Mutating a nanobody against a Megacormus gertschi venom gland protein

The target was a putative venom gland protein from Megacormus gertschi, or possibly one domain of it.

Target sequence: MKVFLTAALIAFVCATTQAFTDKETHEMFCSIPDPLAARWIDCIIKDAPESISKITGIIFECVDKYWEVTGPGDSILGVICYPEIVEDPNVKDCVEEKGKDLPHPSTEELQSMEEKIGPCFASAK

Starting nanobody, numbered sequentially along the chain: QVQLVESGGGSVQAGGSLRLSCAASGTIPSTYVFGWFRQAPGKEREGVAALRSSDGKTYYADSVKGRFTVSLDNAKNTVYLQMNSLKPEDTALYYCAAENRRYISRGINYPYQYWGQGTQVTVSA

Computed backbone of the complex, before any changes:
């Protein structure tokens, strides 16, 4: 398992897995219509702490370079749910290079993202 | 098995228009992405336009954006490429392609599963 794609998934999953397992996180986003999931993720990451916004920004930049996506939420949905995105060597290499010196989000920063999950789902509907 | 047959190629003066057609036959899942590619002599094949059949989302290479339009007629299982304001550098063999996936790739790094035989477009000055 490659560190950089795992790190990007872990960073977003860590923001959500303080309340949920990895399986629950996948089911949460991948079992609903893609437009809804993308809007939900966009809401969660909006105004995120710098440590998290750097990670989500790199994901968006790297995915958007090789794949047509509608925005940051759509790019993260692709990484979580779609093998053609997460397994693309070009995306992996891009995230690895740009993400090699990223700071780890604090427990408090991750908790702030977790608190947005419920309200953002209601808003995305 | 999916078969793709292009038509509509030909010769036109610069500034002119052509419409290419790609008739798809066989069983086609609703999640197909269709792509138009072109290859000029001595150059690598390049992606020109793509369309996701499920929601009509489109992608265009920068070199053709604003001049080319891709569209789908679901009733006829036919994808079109409307080419306006043609330039001599648009001269190439144009291919239709199809792949079963969610996202549209921006480059040739992701080969499509099914390809047509190609139709020649020649734009004279």
């Amino acid at each position: 398992m490659k560190v950089f794609l795992t790190a990007a998934l872990i960073a977003f999953v860590c923001a959500t897995t303080q309340a949920f397992t990895d399986k629950e996180t996948h089911e949460m986003f991948c079992s609903i219509p893609d437009p809804l999931a993308a809007r939900w993720i966009d809401c969660i990451i909006k105004d995120a702490p710098e440590s998290i916004s750097k990670i989500t920004g790199i994901i968006f930049e790297c995915v958007d370079k090789y794949w047509e996506v509608t925005g940051p939420g759509d790019s993260i949905l692709g990484v979580i749910c779609y093998p053609e995105i997460v397994e693309d060597p070009n995306v992996k290499d891009c995230v690895e290079e740009k993400g090699k010196d990223l700071p780890h989000p604090s427990t408090e920063e991750l908790q702030s993202m977790e608190e947005k999950i419920g309200p953002c789902f209601a808003s995305a509907k | 098995q999916v078969q793709l047959v292009e038509s509509g190629g030909g010769s036109v003066q610069a500034g002119g228009s052509l419409r290419l057609s790609c008739a798809a036959s066989g069983t086609i899942p609703s999640t197909y992405v269709f792509g138009w590619f072109r290859q000029a002599p001595g150059k690598e094949r390049e992606g020109v336009a793509a369309l996701r059949s499920s929601d009509g989302k489109t992608y265009y290479a920068d070199s053709v954006k604003g001049r080319f339009t891709v569209s789908l007629d679901n009733a006829k299982n036919t994808v079109y490429l409307q080419m306006n304001s043609l330039k001599p550098e648009d001269t190439a063999l144009y291919y239709c392609a199809a792949e079963n996936r969610r996202y549209i790739s921006r480059g040739i790094n992701y080969p499509y599963q099914y390809w047509g035989q190609g139709t020649q477009v020649t734009v004279s000055a």

The structures and binding outcomes here are all computed predictions, with no affinity measurements behind them.

1. R101→L, in the nanobody's CDR3, was predicted to be damaging. The arginine had rested against the target's W67 and E84, and with leucine the model could not place the nanobody reliably. Leucine is greasy but shorter and uncharged, so it may have lacked the reach or charge for a spot beside a glutamate. The starting sequence remained the working design.

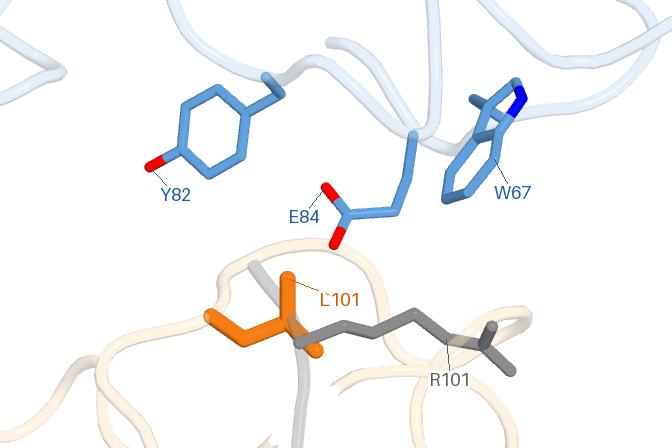
R101→L near target W67, Y82 and E84, with the old side chain in gray, the new one in orange and target residues in blue. Throughout, dashed lines are the polar contacts of just the one model drawn; only those that persist from model to model count as bonds in the text.

2. With R106→D, also in CDR3, the nanobody underperformed in silico. R106 had formed salt bridges with target D64 and E68, hydrogen-bonded to the backbone of D64, Y66 and W67, and lain along Y66, W67 and E68. The variant gave no trustworthy complex. A short, negative side chain probably could not span that stretch and would be repelled by its acids.

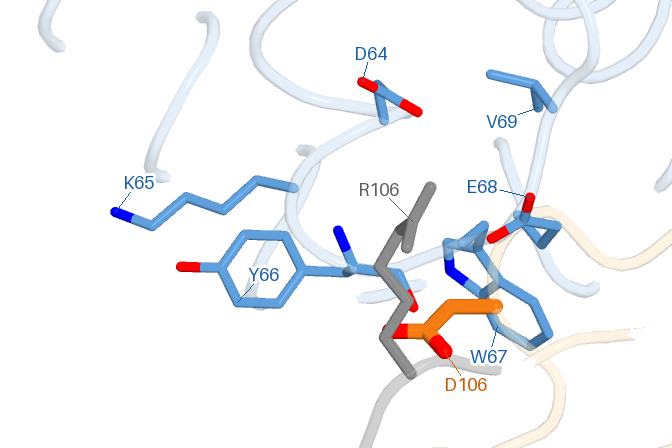
R106→D overlaid on the earlier pose, beside target residues D64 to V69.

3. R106→K made a better predicted binder. Lysine kept the salt bridge and hydrogen bond to target D64, the main-chain pairing with Y66, and the contact along Y66, W67 and E68. It gave up the E68 salt bridge and the hydrogen bond to the W67 backbone, so those were apparently dispensable. A long, positive side chain suits this acidic patch, although the contacts did not explain why lysine came out ahead. This became the working design.

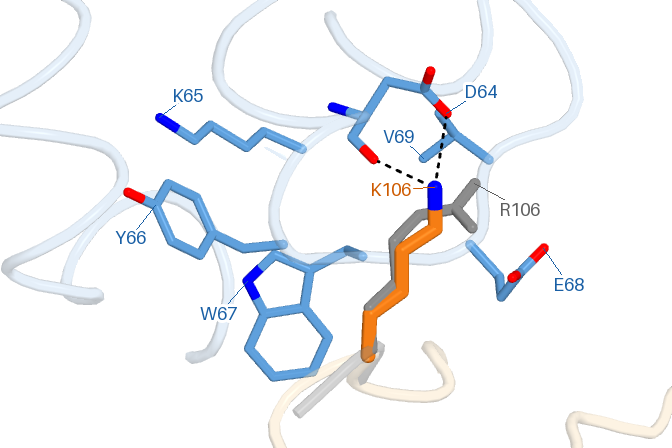
R106→K beside target residues D64 to V69.

4. K106→N left the nanobody much less likely to bind, by the model. Lysine had stretched past the target's Y66 and W67 to pair with D64, whereas the asparagine variant had no dependable placement. Asparagine can hydrogen-bond, but it is short and neutral, which suggested that polarity alone was not enough here. Lysine stayed.

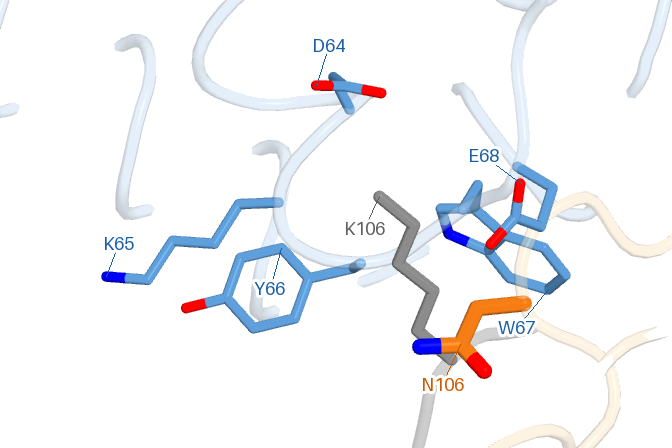
K106→N overlaid on the earlier pose, with target residues D64 to E68.

5. Y103→D, in CDR3, was predicted to be severely damaging. The tyrosine had nestled among target W67, V69, D74, G78, Y82, E84 and I85. It hydrogen-bonded to the D74 side chain and the backbone of D74 and G78, while its own main chain bonded to E84. With aspartate the binding mode became uncertain. The likely costs were removing a ring from a partly hydrophobic pocket and putting negative charge near D74 and E84.

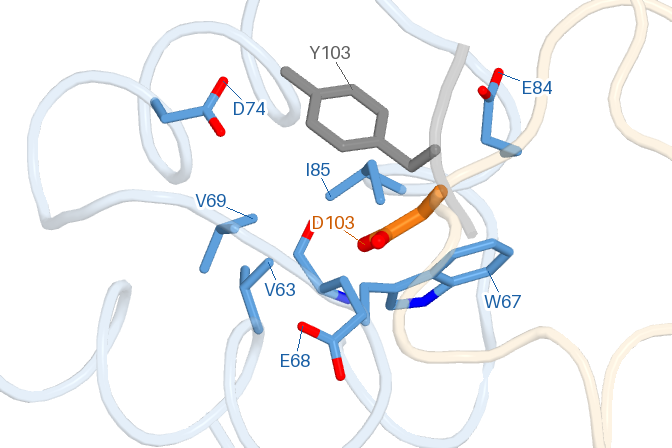
Y103→D overlaid on the earlier pose, among target residues including W67, V69, D74, E84 and I85.

6. The pair Y103→M/K106→A underperformed badly in silico, and no convincing complex emerged. Methionine is hydrophobic but has neither the ring nor the hydroxyl that tyrosine brought to the target's pocket. Alanine cannot reach target D64 or form a salt bridge. Either loss could have mattered, and the blame could not be divided. The working design still carried only R106→K.

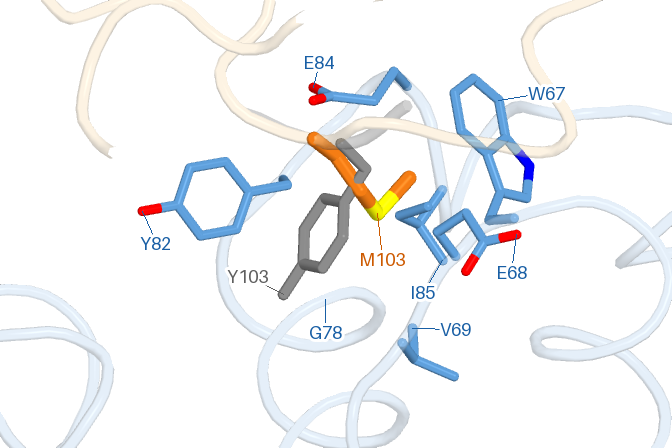
Y103→M overlaid on the earlier pose, with target W67, V69, G78, Y82, E84 and I85.

7. G107→D was predicted to be advantageous. This CDR3 position only grazed target Y66, both as glycine and as aspartate, so no new contact accounted for the gain. Replacing a flexible glycine might have steadied the loop next to K106, but that was only a guess. The mutation joined R106→K in the working design.

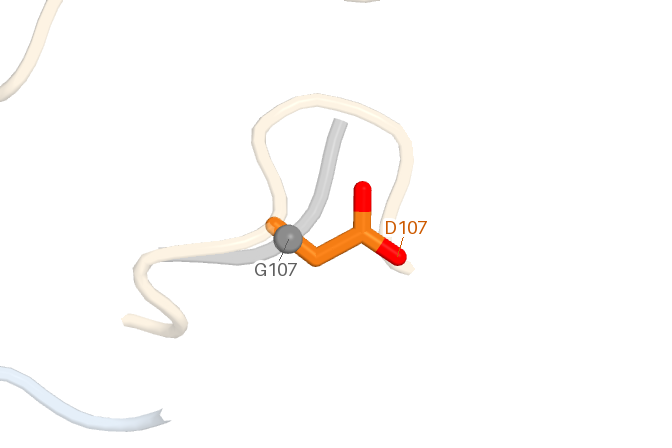
G107→D, with no target residue near enough to be drawn.

8. Y103→R gave a far poorer predicted binder. The arginine formed salt bridges with target D34 and D74 and still touched W67, Y82 and I85. However, tyrosine's contacts with V69, G78 and E84 disappeared, as did its hydrogen bonds. The nanobody's neighbouring R102 also lost its contact and salt bridge with D34. The new arginine seemed to take over a partner that R102 already served while filling the pocket less well, so tyrosine was kept.

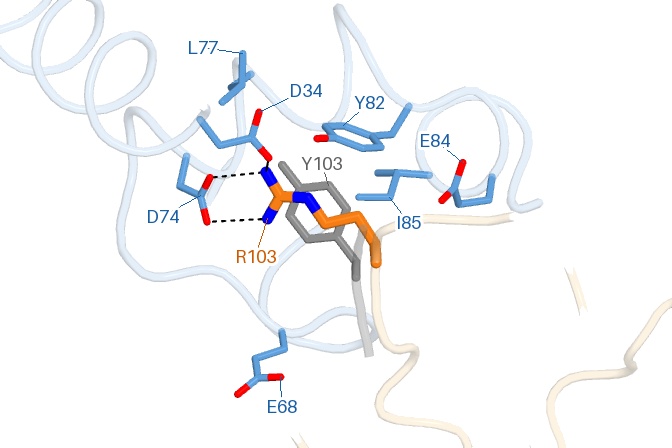
Y103→R among target residues including D34, D74, Y82, E84 and I85.

9. Together, S53→A/S105→D outperformed the working design in silico. Position 53, in CDR2, had no consistent contact with the target as either residue. Position 105, in CDR3, leaned on target W67 before and after. The contacts therefore offered no explanation, and neither mutation could be credited alone. Both were carried forward, alongside R106→K and G107→D.

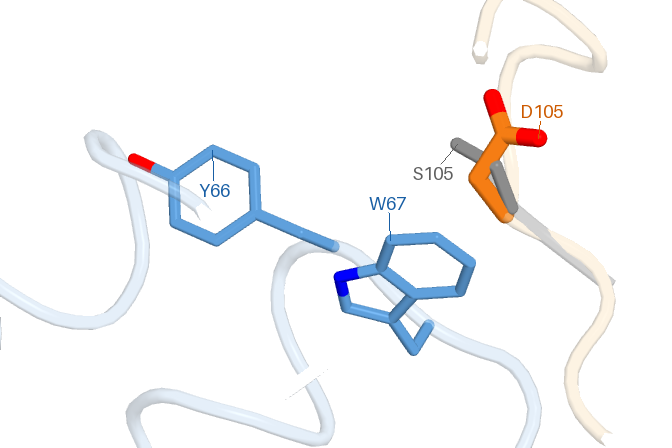
S105→D next to target Y66 and W67.

10. After V33→I/Y112→L, the nanobody was far less likely to bind, by the model. Neither position 33 in CDR1 nor position 112 in CDR3 made lasting contact with the target, before or after. Any effect was presumably indirect, perhaps through the way CDR3 sat against the rest of the nanobody. This round could not separate the two mutations, and neither was adopted.

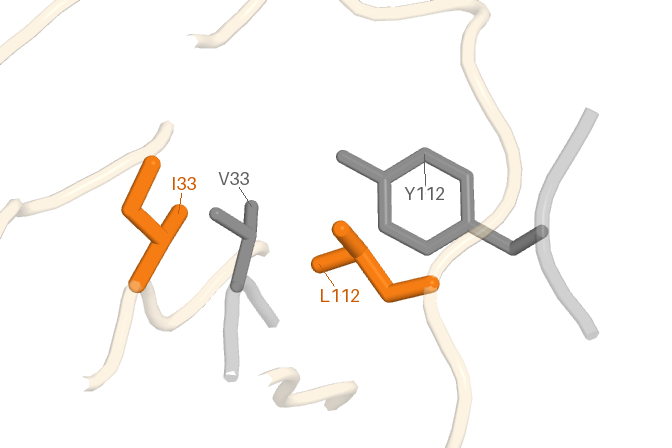
V33→I/Y112→L, with no target residue close enough to appear.

11. I104→F, in CDR3, was predicted to be strongly damaging. In the working design, isoleucine held target E68 through a hydrogen bond between the two main chains. Phenylalanine kept that bond and added contact with E68, so no lost interaction explained the drop. Isoleucine's branched side chain favors an extended backbone and may have supported the loop better than a bulky ring. It was retained.

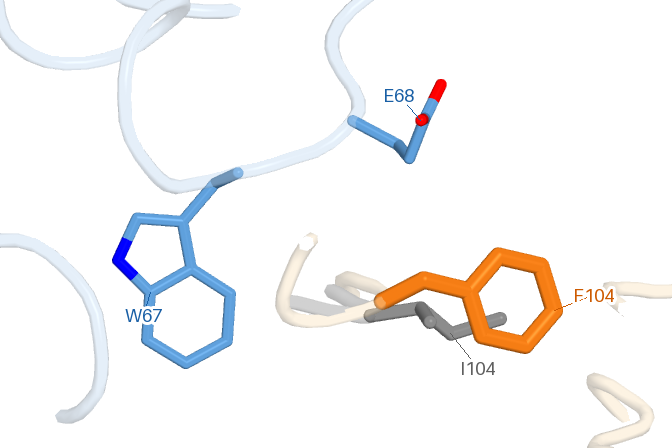
I104→F beside target W67 and E68.

12. R101→S produced a much poorer predicted binder. In the working design, the nanobody's R101 lay against target E84 without a salt bridge, yet with serine the model found no reliable arrangement for the complex. As with leucine, the loss of length or of positive charge near E84 was a plausible cause.

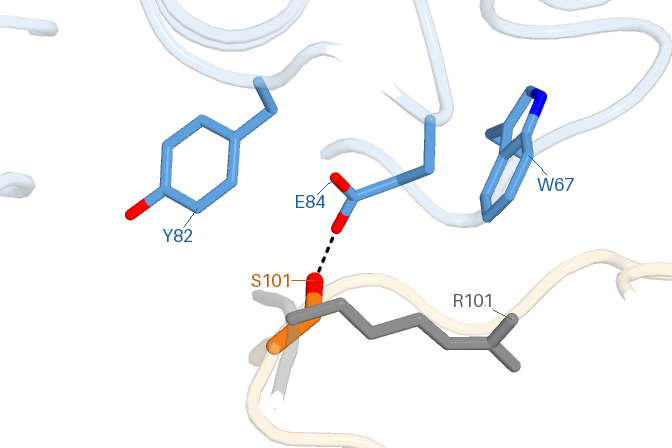
R101→S near target W67, Y82 and E84.

13. On its own, Y112→L underperformed by a wide margin in silico. Again neither residue had a persistent contact with the target. This mutation was thus enough to cause a large drop like that of round 10, while the effect of V33→I alone remained unknown. The tyrosine may have braced CDR3 from within the nanobody, though the interface contacts could not show that.

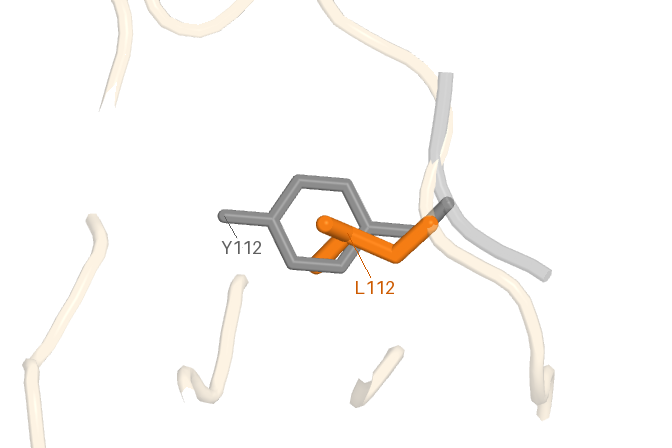
Y112→L, with no target residue within drawing range.

14. Y103→R, now in the working design that included S53→A/S105→D, was again predicted to be highly damaging. Tyrosine had kept its fit among target W67, V69, Y82 and I85 and its hydrogen bonds to D74 and G78. This time the arginine variant could not be positioned with any certainty. With aspartate also poor here, the pocket appeared to prefer a neutral, hydrogen-bonding ring to either charge.

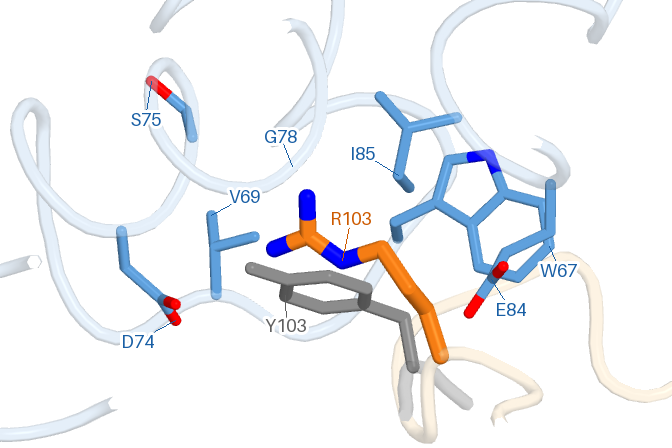
Y103→R overlaid on the earlier pose, with target residues including W67, V69, D74, G78, E84 and I85.

15. By the model, R101→T made binding much less likely. Threonine formed a hydrogen bond to target E84, where arginine had simply rested against it. Meanwhile, the main chains of the nanobody's R102 and Y103 lost their hydrogen bonds to E84, and R102 came away from target Y82. The new bond apparently came at the expense of more useful ones, hinting that R101 helped keep this stretch of loop aligned.

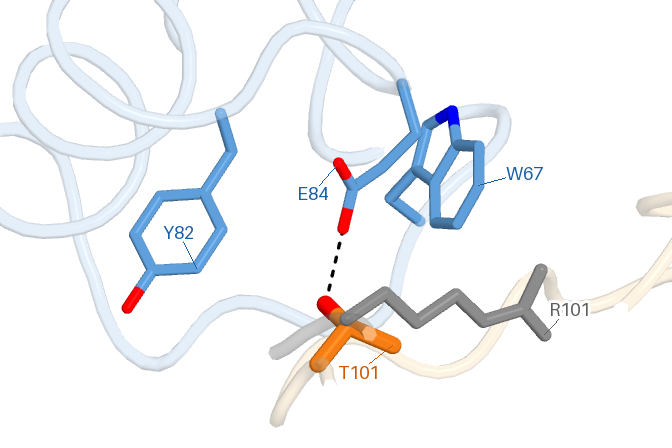
R101→T near target W67, Y82 and E84.

16. R101→Q was a far poorer predicted binder than the working design. Arginine's contact with target E84 gave way to a complex that the model could not resolve reliably. Glutamine is fairly long and polar, but still shorter than arginine and neutral. The same was true of the length and charge of leucine, serine and threonine, so which property mattered stayed open. R101 was kept.

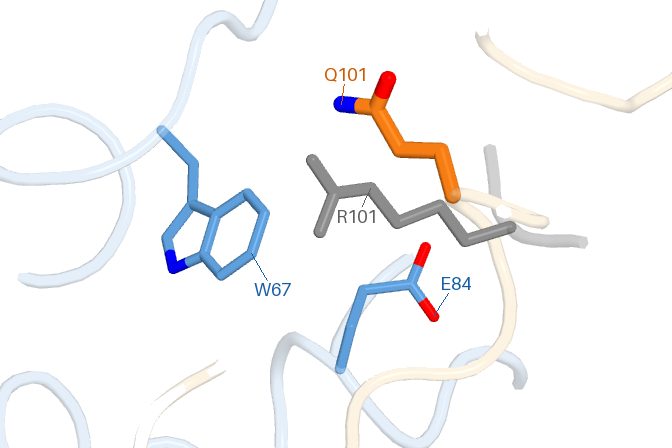
R101→Q overlaid on the earlier pose, beside target W67 and E84.

The best design overall came from round 9 and carried S53→A/S105→D/R106→K/G107→D. It was a far better predicted binder than the starting nanobody, and its interface was modelled with confidence.

Final sequence: QVQLVESGGGSVQAGGSLRLSCAASGTIPSTYVFGWFRQAPGKEREGVAALRASDGKTYYADSVKGRFTVSLDNAKNTVYLQMNSLKPEDTALYYCAAENRRYIDKDINYPYQYWGQGTQVTVSA

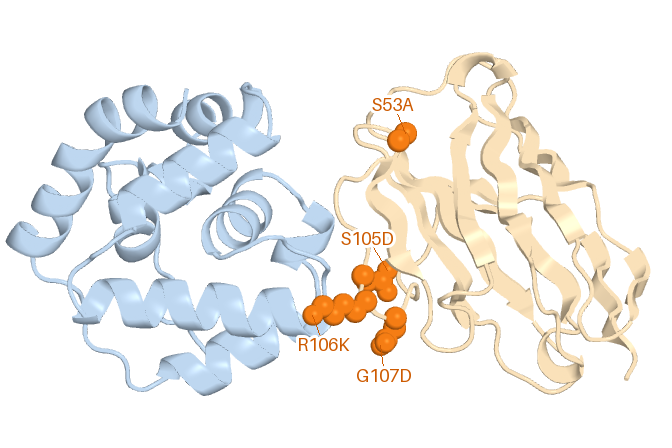
The whole final complex, with the target in pale blue, the nanobody in pale orange and side chains that differ from the start as orange spheres.

Against this target, the predictions favored an interface carried mainly by nanobody residues 101 to 106. They favored tyrosine at 103, with its ring among target W67, V69, Y82 and I85 and its hydroxyl available to D74 and G78. Position 106 called for a long, positive side chain reaching D64, with lysine ahead of arginine. Arginine was preferred at 101, beside E84, and isoleucine at 104, where the main chain paired with E68. The nanobody's R102 bridged to target D34 and D74, its Y59 touched E68 and its Y110 touched W67, but none of those positions was varied.

Despite the target's acidic surface, the predictions accepted aspartate at the edge of the site, at 107 and, together with A53, at 105. They argued against a charge at 103, short side chains at 106, shorter neutral ones at 101, phenylalanine at 104, and leucine in place of Y112, even though that residue lay outside the interface. They also disfavored new salt bridges or hydrogen bonds that cost neighbouring residues their hold on target D34 or E84.